Reading an antibody interface with ribosomal protein uL3c

The target is large ribosomal subunit protein uL3c (RPL3) from Bigelowiella natans. Its binding site is made mostly of loops, with a helical stretch, and carries several arginines.

Target sequence: AAAARASSSALVALPGGRMIEVPHMTKDYRDVKVCSRQRKWEIREHMRDPIKMGLMGTKAGMTTYYDDEGIAHPVTVIALEAGNVVTQVKTKETDGYDAVQLAYKETRDRTIPWPERQHLRKHGNVKAMKHLKEFKIADVSEFTPGQQLKAEELFEVGDLVDVSGTSSGKGFQGSIRRWGMKRGPMSHGSKSHRQHGSIGCSATPSRVYKGLKMAGRMGNERKTVKKLPVMMVNDEEKYIVVRGSVPGKKGTIVELRPTKIVGKHC

Starting antibody Fv: VH: QVQLVQSGAEVKKPGASVKVSCKASGYTFTDYYMHWVRQAPGQGLEWMGYINPTGGYKSYNEKFRGKATMTSDTSASTAYMELSSLRSDDTAVYYCARGLHYSGYFDYWGQGTTVTVSS VL: DIVMTQSPSTLSASVGDRVTITCKASQDIDSYVAWYQQKPGKAPKLLISDASSLQSGVPSRFSGSGSGTEFTLTISSLQPDDFATYFCQQYDESPDTFGQGTKLEIK

Co-folded model of the target and the binder:
Amino acid sequence: AAAARASSSALVALPGGRMIEVPHMTKDYRDVKVCSRQRKWEIREHMRDPIKMGLMGTKAGMTTYYDDEGIAHPVTVIALEAGNVVTQVKTKETDGYDAVQLAYKETRDRTIPWPERQHLRKHGNVKAMKHLKEFKIADVSEFTPGQQLKAEELFEVGDLVDVSGTSSGKGFQGSIRRWGMKRGPMSHGSKSHRQHGSIGCSATPSRVYKGLKMAGRMGNERKTVKKLPVMMVNDEEKYIVVRGSVPGKKGTIVELRPTKIVGKHC
Amino acid sequence: QVQLVQSGAEVKKPGASVKVSCKASGYTFTDYYMHWVRQAPGQGLEWMGYINPTGGYKSYNEKFRGKATMTSDTSASTAYMELSSLRSDDTAVYYCARGLHYSGYFDYWGQGTTVTVSS
Amino acid sequence: DIVMTQSPSTLSASVGDRVTITCKASQDIDSYVAWYQQKPGKAPKLLISDASSLQSGVPSRFSGSGSGTEFTLTISSLQPDDFATYFCQQYDESPDTFGQGTKLEIK
């Protein structure tokens, strides 16, 4: 056990250059689950639980955790940069639904448009923040504008979370906006105009070339990886560790939400 | 008239902790951030961090993370800063300062609290 | 961290003199600069914000200018009350940082 713990310690750099070492974790989630009556009941009861608040973070990197049996588990360190401050609290009375808006990652005032800065000032006098995200939850009564959320109060080791982020997705051409314009200087038009002379051949050759409307395949897709166990929460050192991978590359802003659906019907 | 009144001078031994208070008057306490700035003997000014009295959000200069803990009591219009695990190089005058709105410059300062750490 | 470098470190001058104190930033900070006056045993007092905006109650002989990386504080005609230490401060990017100070002494 001591040797396995020593071998699982690796340094991960947080934003700002601070290094952390992920300590040994004692929880084991490898038990095989059988779709029994007890399991079906547990799933149904969890789905009745009120939706709880989440947080935002920044993907800092991955490392390897070795359990007591020496089995390697990939884990992702998610940094908690300055922020996670409640701004606007929406209720059914004021907005028709219950939600908490969260501000994340302090930034310079000059990078934020004046209307957004006034919004932040109006809702808790919050400093300029790079990201605003809304979390629809069951009970907003415990949240007030200006409140800083603490990860240790929201998550425990062993909780399952859904992690959402924007994938890098840059495998294709440069930009959706240049899609039709980047087709070269007129070679497109000359081919459609005179190449075969008939409608089927020339009149629509540009639509053949345009059939690659891969605009929807250009990056920036929202992706959610579900049911990731929380392996460690540390507000003092400003990080959360989850088992598995999360969307995006190092530096991607992610949203952590408590998993609502923990299983599938058998 | 805006006024920030700090607690009196403290003499502490290494390893102890100290909690400095800053009582605000003459304005709505929750409308402004409270900052803390230190000045070691014969040295310049060093920003330590701030607290937003609305909601208690705080941000620290990384140099002081783990050393300083900032809190506030809105019913008393008072900000606090606690320094832990004191060392001799923590000897300094500690100021509270009010920031205009959420800006980073300071229009009103407390009188300063001298903290001396000696064995 | 943004480094603010003041010059000179010490300046000797006589009542009635015009003096200029310079503060250089290690990167472009637009106009997010404040100037403070500090007398011995006292807290700093804000003089100038936003590089050039004079605070209420500060004599008009004080003025500030500059943008980007270089900023100046000018006192057009020194008075006896002006002998003190002056600091610049940037607040464009956290952490806030101060210049090392310029001590203005009577000649």
């Amino acid at each position: 056990a001591a040797a396995a713990r020593a071998s699982s310690s690796a340094l991960v750099a947080l934003p700002g250059g601070r290094m952390i070492e992920v300590p040994h974790m004692t929880k084991d989630y490898r038990d095989v689950k059988v779709c029994s009556r007890q399991r079906k009941w547990e799933i149904r009861e969890h789905m009745r639980d009120p939706i709880k608040m989440g947080l935002m973070g920044t993907k800092a990197g991955m490392t390897t955790y070795y359990d007591d049996e020496g089995i390697a588990h990939p884990v992702t360190v998610i940094a908690l940069e300055a922020g996670n401050v409640v701004t606007q609290v929406k209720t059914k009375e004021t907005d028709g639904y219950d939600a908490v808006q969260l501000a994340y990652k302090e930034t310079r005032d000059r990078t934020i448009p004046w209307p957004e800065r006034q919004h932040l000032r109006k809702h808790g006098n919050v400093k300029a923040m790079k990201h605003l995200k809304e979390f629809k939850i069951a009970d907003v009564s415990e949240f007030t504008p200006g409140q800083q959320l603490k990860a240790e109060e929201l998550f425990e080791v062993g909780d399952l979370v859904d992690v959402s982020g924007t994938s890098s997705g840059k495998g294709f051409q440069g930009s959706i906006r240049r899609w039709g314009m980047k087709r070269g200087p007129m070679s497109h038009g000359s081919k459609s105009h005179r190449q075969h002379g008939s409608i089927g051949c020339s009149a629509t050759p540009s639509r053949v070339y345009k059939g690659l409307k891969m605009a929807g395949r250009m990056g920036n897709e929202r992706k959610t990886v579900k049911k990731l166990p929380v392996m460690m929460v540390n507000d003092e050192e400003k990080y959360i560790v989850v088992r598995g991978s999360v969307p995006g590359k190092k530096g991607t802003i992610v949203e952590l939400r408590p998993t609502k659906i923990v299983g599938k019907h058998c | 008239q805006v006024q920030l009144v700090q607690s009196g001078a403290e003499v502490k031994k290494p390893g102890a902790s100290v909690k400095v208070s800053c009582k605000a008057s003459g304005y709505t306490f929750t409308d402004y951030y409270m900052h803390w700035v230190r000045q070691a003997p014969g040295q310049g000014l060093e920003w330590m961090g701030y607290i937003n009295p609305t909601g208690g959000y705080k941000s620290y200069n990384e140099k002081f993370r783990g050393k300083a803990t900032m809190t506030s009591d809105t019913s008393a219009s008072t900000a606090y800063m606690e320094l832990s695990s004191l060392r001799s190089d923590d000897t300094a005058v500690y100021y509270c300062a009010r920031g205009l709105h959420y800006s980073g410059y300071f229009d009103y300062w407390g009188q300063g609290t001298t903290v001396t750490v000696s064995s | 961290d943004i480094v603010m470098t003041q010059s000179p470190s010490t300046l000797s001058a006589s009542v009635g003199d015009r003096v200029t104190i310079t503060c250089k930033a290690s990167q472009d900070i637009d106009s997010y600069v404040a100037w403070y006056q500090q007398k011995p045993g006292k807290a700093p007092k804000l003089l100038i914000s936003d590089a050039s905006s004079l605070q209420s109650g500060v004599p008009s002989r004080f003025s500030g200018s500059g943008s980007g990386t270089e900023f100046t504080l000018t006192i057009s005609s020194l008075q006896p009350d002006d002998f003190a230490t002056y600091f610049c401060q940037q607040y464009d990017e956290s952490p806030d940082t101060f210049g090392q100070g310029t001590k203005l002494e009577i000649k």

Residues are numbered sequentially along each chain. None of these antibodies has been made or tested, so every structure and outcome is computed.

Q: Heavy-chain G55 grazes target P145 through Q148, and heavy-chain H101 lies against target R121 and hydrogen-bonds to it. If G55N+H101Q were made, would it lose grip?

A: Yes, its predicted grip loosens greatly, and no reliable binding pose emerges. Asparagine may crowd the glycine's space, but the mutations cannot be judged separately. The start remains the parent sequence, which changes only when a design beats it.

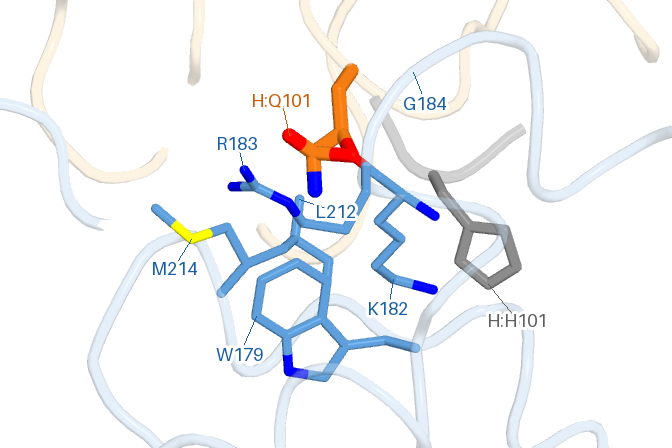
Heavy-chain H101Q (old side chain gray, new orange) is shown with target W179, K182 and R183 (blue), the old binder laid onto the new pose. Each close-up shows one of several predicted models, with close polar atoms joined by dashes; the description keeps to bonds found in a majority of the models.

Q: Heavy-chain T54 rests on target G124, and light-chain D30 forms a salt bridge with target R110. After T54L+D30Q, does the binder attach better?

A: No, it is predicted to attach less well. L54 still meets G124, while Q30 holds R110 with a hydrogen bond in place of the salt bridge. Heavy-chain Y102 gains contacts, and light-chain D28 and E93 lose theirs. The missing charge is a plausible cause, though leucine may contribute.

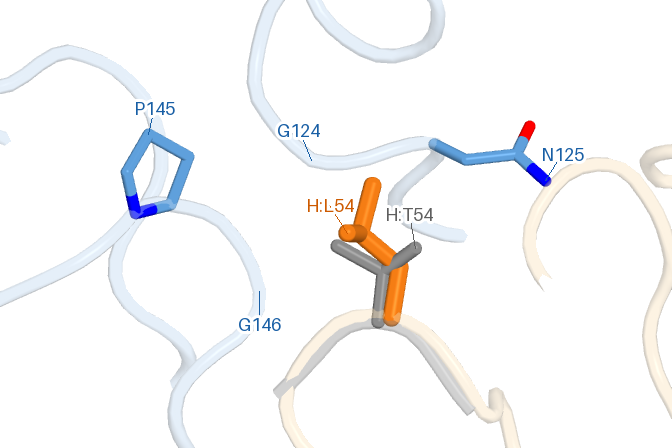
Heavy-chain T54L is shown with target G124, N125, P145 and G146.

Q: Heavy-chain T54 touches target G124, while heavy-chain G56 just brushes target G146 and Q148. How does T54N+G56S change affinity?

A: It lowers predicted affinity sharply, leaving no dependable pose. This CDR-H2 turn may need glycine's flexibility, but either mutation could be responsible.

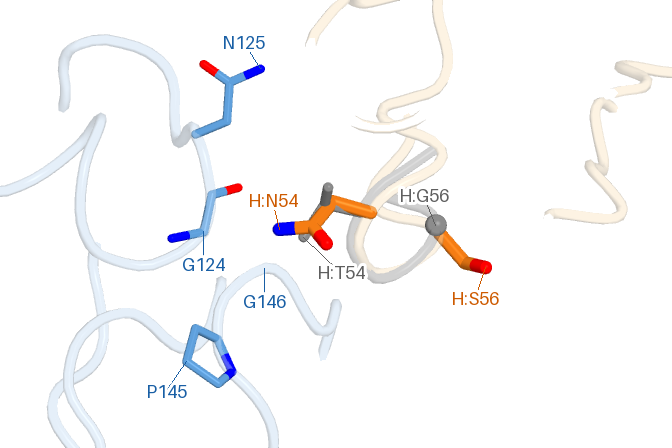
Heavy-chain T54N+G56S is shown with target G124, N125, P145 and G146.

Q: The backbone of heavy-chain D31 hydrogen-bonds to target N125, next to where heavy-chain T54 meets target G124. Would D31Y+T54N bind more weakly than the parent sequence, or more strongly?

A: Much more weakly, by prediction, and its placement is uncertain. Both designs containing T54N fare badly, yet neither isolates it.

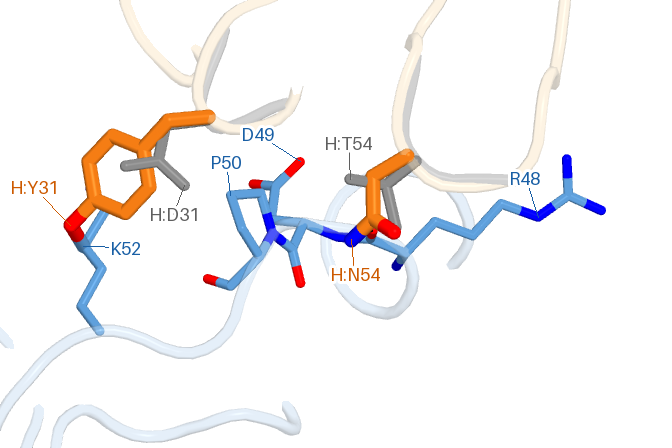
Heavy-chain D31Y+T54N is shown with target R48, D49, P50 and K52, the old binder overlaid on the new pose.

Q: Take heavy-chain D31 alone, with its backbone bond to target N125. If D31F were made, would it lose grip?

A: Yes, its modelled grip loosens greatly, with no trustworthy pose. Phenylalanine could make the same backbone bond, so that contact does not explain the result. A small acidic residue may suit this basic surface better than an aromatic ring.

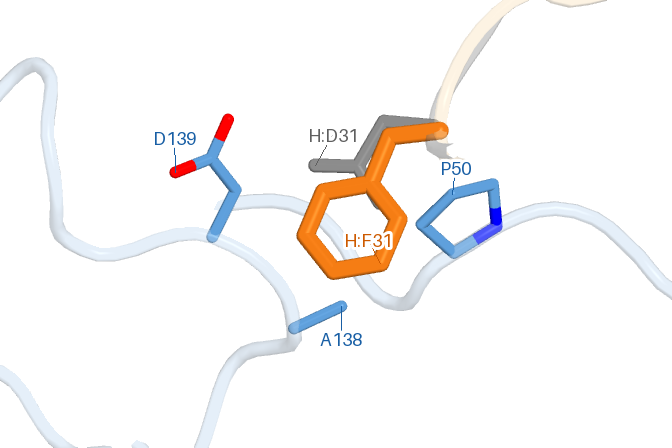
Heavy-chain D31F is shown with target P50, A138 and D139, the old binder overlaid on the new pose.

Q: Heavy-chain S59 hydrogen-bonds to target E106, and light-chain D30 pairs with target R110. Could you say whether the binder attaches better after S59R+D30E?

A: Yes, it is predicted to attach slightly better. R59 lies against target A82 and E106 and forms a salt bridge with the latter, while E30 keeps the bridge to R110. The added charge pair may help, though neither mutation can take sole credit. Both enter the parent sequence.

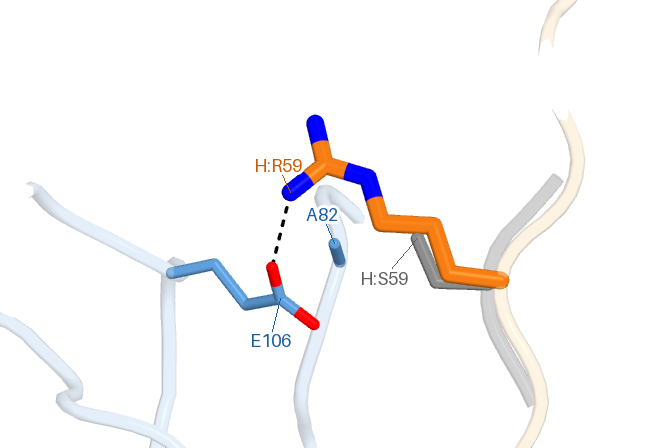
Heavy-chain S59R is shown with target A82 and E106.

Q: Heavy-chain N52 hydrogen-bonds to the backbone of target G124 and N125. How does N52D change affinity?

A: Computed affinity falls steeply, and no convincing pose remains. Asparagine's amide can donate hydrogen bonds to backbone carbonyls. Aspartate has nearly the same shape but cannot donate, which probably accounts for the loss.

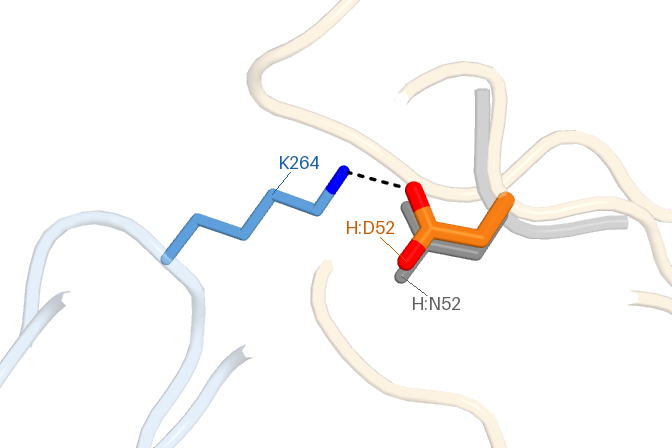
Heavy-chain N52D is shown with target K264, the old binder overlaid on the new pose.

Q: Light-chain E30 lies along target R110 and pairs with its charge. Would E30Y bind more weakly than the parent sequence, or more strongly?

A: Far more weakly, the prediction says, with no settled pose. Tyrosine can stack against arginine, but that apparently cannot replace the negative charge here.

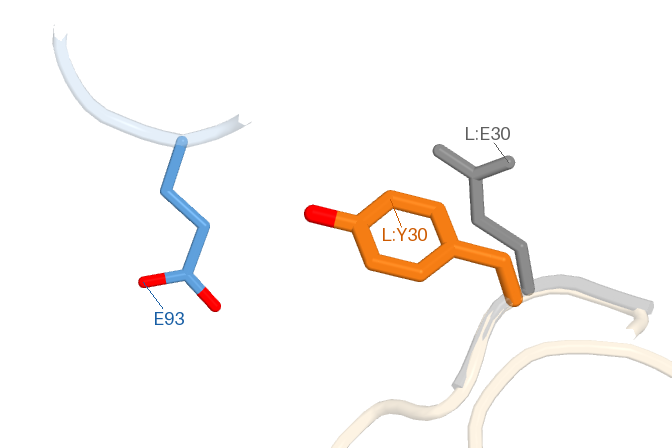
Light-chain E30Y is shown with target E93, the old binder overlaid on the new pose.

Q: Light-chain D28 hydrogen-bonds through its backbone to target R110. If D28N were made, would it lose grip?

A: Yes, its expected grip loosens greatly, and the binder cannot be placed reliably. The backbone contact does not explain this. Since the shape hardly changes, the overall negative charge of CDR-L1 may be what matters near the target's arginines.

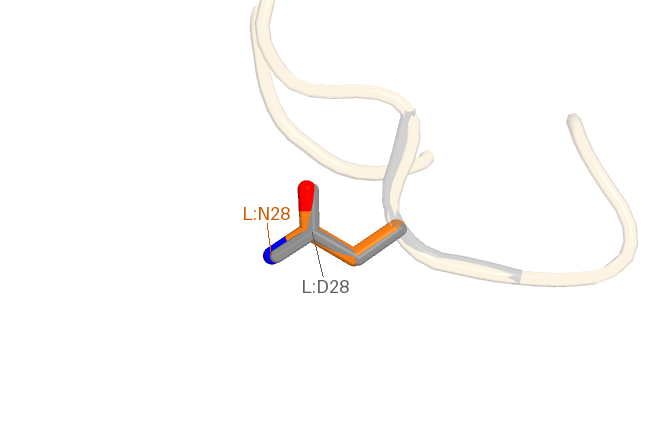
Light-chain D28N is shown with the old binder overlaid on the new pose and no target residue near enough to draw.

Q: Heavy-chain L100, in CDR-H3, has no consistent contact with the target. After L100D, does the binder attach better?

A: Yes, it is predicted to attach better. D100 only grazes target K127, so direct contact explains little, but attraction to the surrounding positive charge may help. L100D joins the parent sequence.

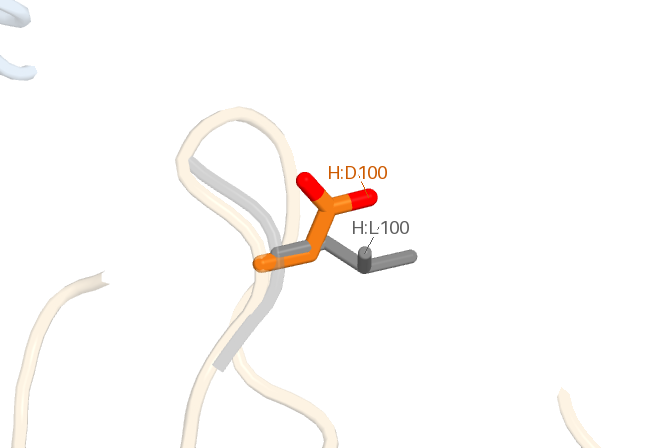
Heavy-chain L100D is shown with no target residue near enough to draw.

Q: Heavy-chain D100 now sits just within reach of target K127. How does D100Q change affinity?

A: It lowers predicted affinity greatly and leaves the pose in doubt. Aspartate beats both greasy leucine and polar, neutral glutamine, which suggests that its charge matters.

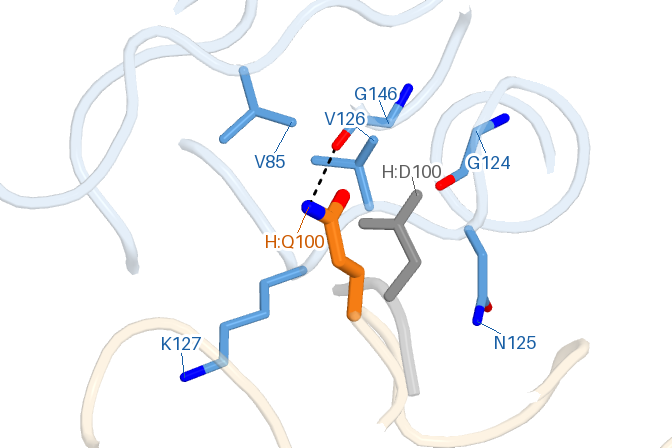
Heavy-chain D100Q is shown with target V85, G124 through K127 and G146, the old binder overlaid on the new pose.

Q: Return to light-chain E30 and its salt bridge with target R110. Would E30W bind more weakly than the parent sequence, or more strongly?

A: More weakly, as modelled. W30 still leans on R110, but the bridge is gone. Light-chain D92 also loses its bridge to target R108, and heavy-chain Y57 its packing against target E106. As with tyrosine, a ring seems a poor exchange for charge.

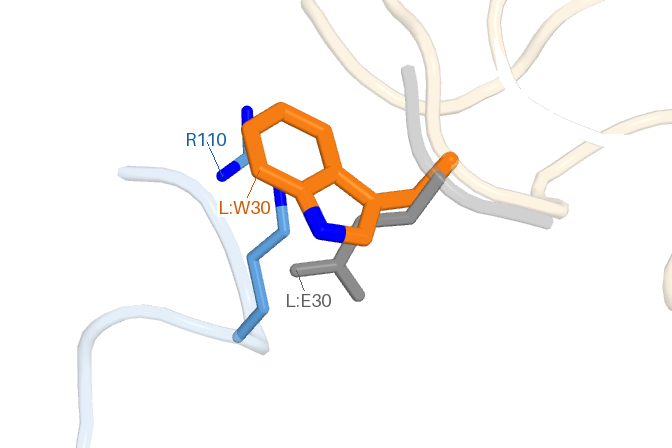
Light-chain E30W is shown with target R110.

Q: Heavy-chain H101 hydrogen-bonds to target R121 and rests against both it and target N125. If H101T were made, would it lose grip?

A: No, its predicted grip tightens. T101 nestles against target N125 and K127, hydrogen-bonding to the first and, through its own backbone, to the second. Heavy-chain Y102 gains bonds to the backbone of target R121 and V126, and the heavy-chain T30 backbone bonds to N125, although heavy-chain E62 loses a salt bridge with target R18. The smaller residue may let the loops settle closer. H101T joins the parent sequence.

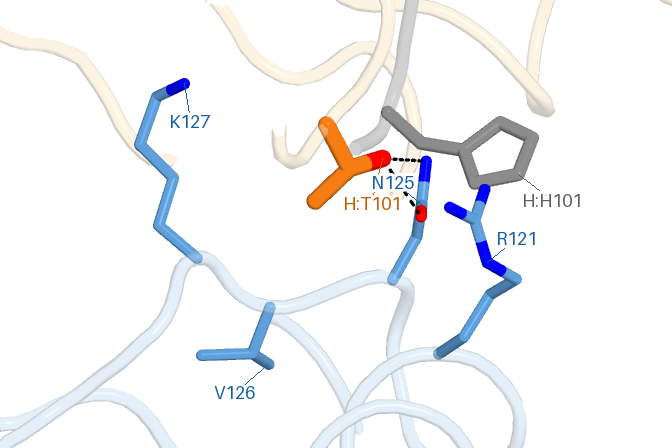
Heavy-chain H101T is shown with target R121, N125, V126 and K127.

Q: Heavy-chain T30 makes that backbone bond to target N125, while heavy-chain Y50 hydrogen-bonds to target E106 and touches target K127. After T30Y+Y50H, does the binder attach better?

A: No, it is predicted to attach less well. Y30 scarcely reaches N125, and H50 keeps the K127 contact but loses the E106 bond, perhaps because histidine is shorter. Heavy-chain Y57 also loses its bond to the target G83 backbone. Either mutation could carry the cost, and neither is kept.

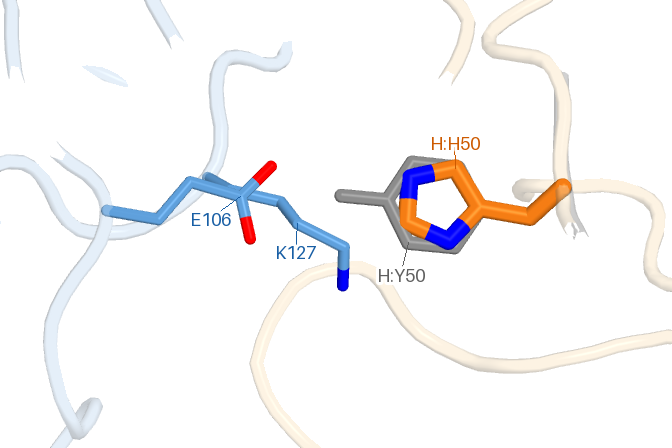
Heavy-chain Y50H is shown with target E106 and K127.

The best design overall carries heavy-chain S59R+L100D+H101T and light-chain D30E, and is predicted to bind far better than the start.

Final sequence: VH: QVQLVQSGAEVKKPGASVKVSCKASGYTFTDYYMHWVRQAPGQGLEWMGYINPTGGYKRYNEKFRGKATMTSDTSASTAYMELSSLRSDDTAVYYCARGDTYSGYFDYWGQGTTVTVSS VL: DIVMTQSPSTLSASVGDRVTITCKASQDIESYVAWYQQKPGKAPKLLISDASSLQSGVPSRFSGSGSGTEFTLTISSLQPDDFATYFCQQYDESPDTFGQGTKLEIK

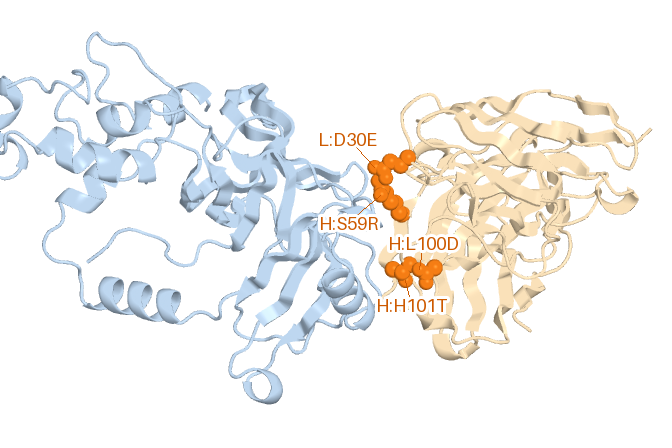
The final complex shows the target in pale blue and the binder in pale orange, with side chains that differ from the start as orange spheres.

The predictions favor acidic side chains facing the target's arginines. In the final model, light-chain E30 bridges to target R108 and R110, supported by light-chain D50 and D92, and heavy-chain D100 now bridges to target R121. Where the target is acidic, the pairing reverses: heavy-chain R59 and R65 meet target E106 and E237.

Along the target loop from G124 to K127, they favor compact hydrogen-bond donors, namely asparagine at heavy-chain 52 and threonine at heavy-chain 101. Heavy-chain Y33, Y50, Y57 and Y102 supply packing and further hydrogen bonds.

They disfavor removing the charge at light-chain 28 or 30 or heavy-chain 100, placing an acid at heavy-chain 52, or putting an aromatic ring at heavy-chain 31. Heavy-chain T30, Y50, T54, G55 and G56 also seem safest left alone, though that evidence comes only from paired mutations.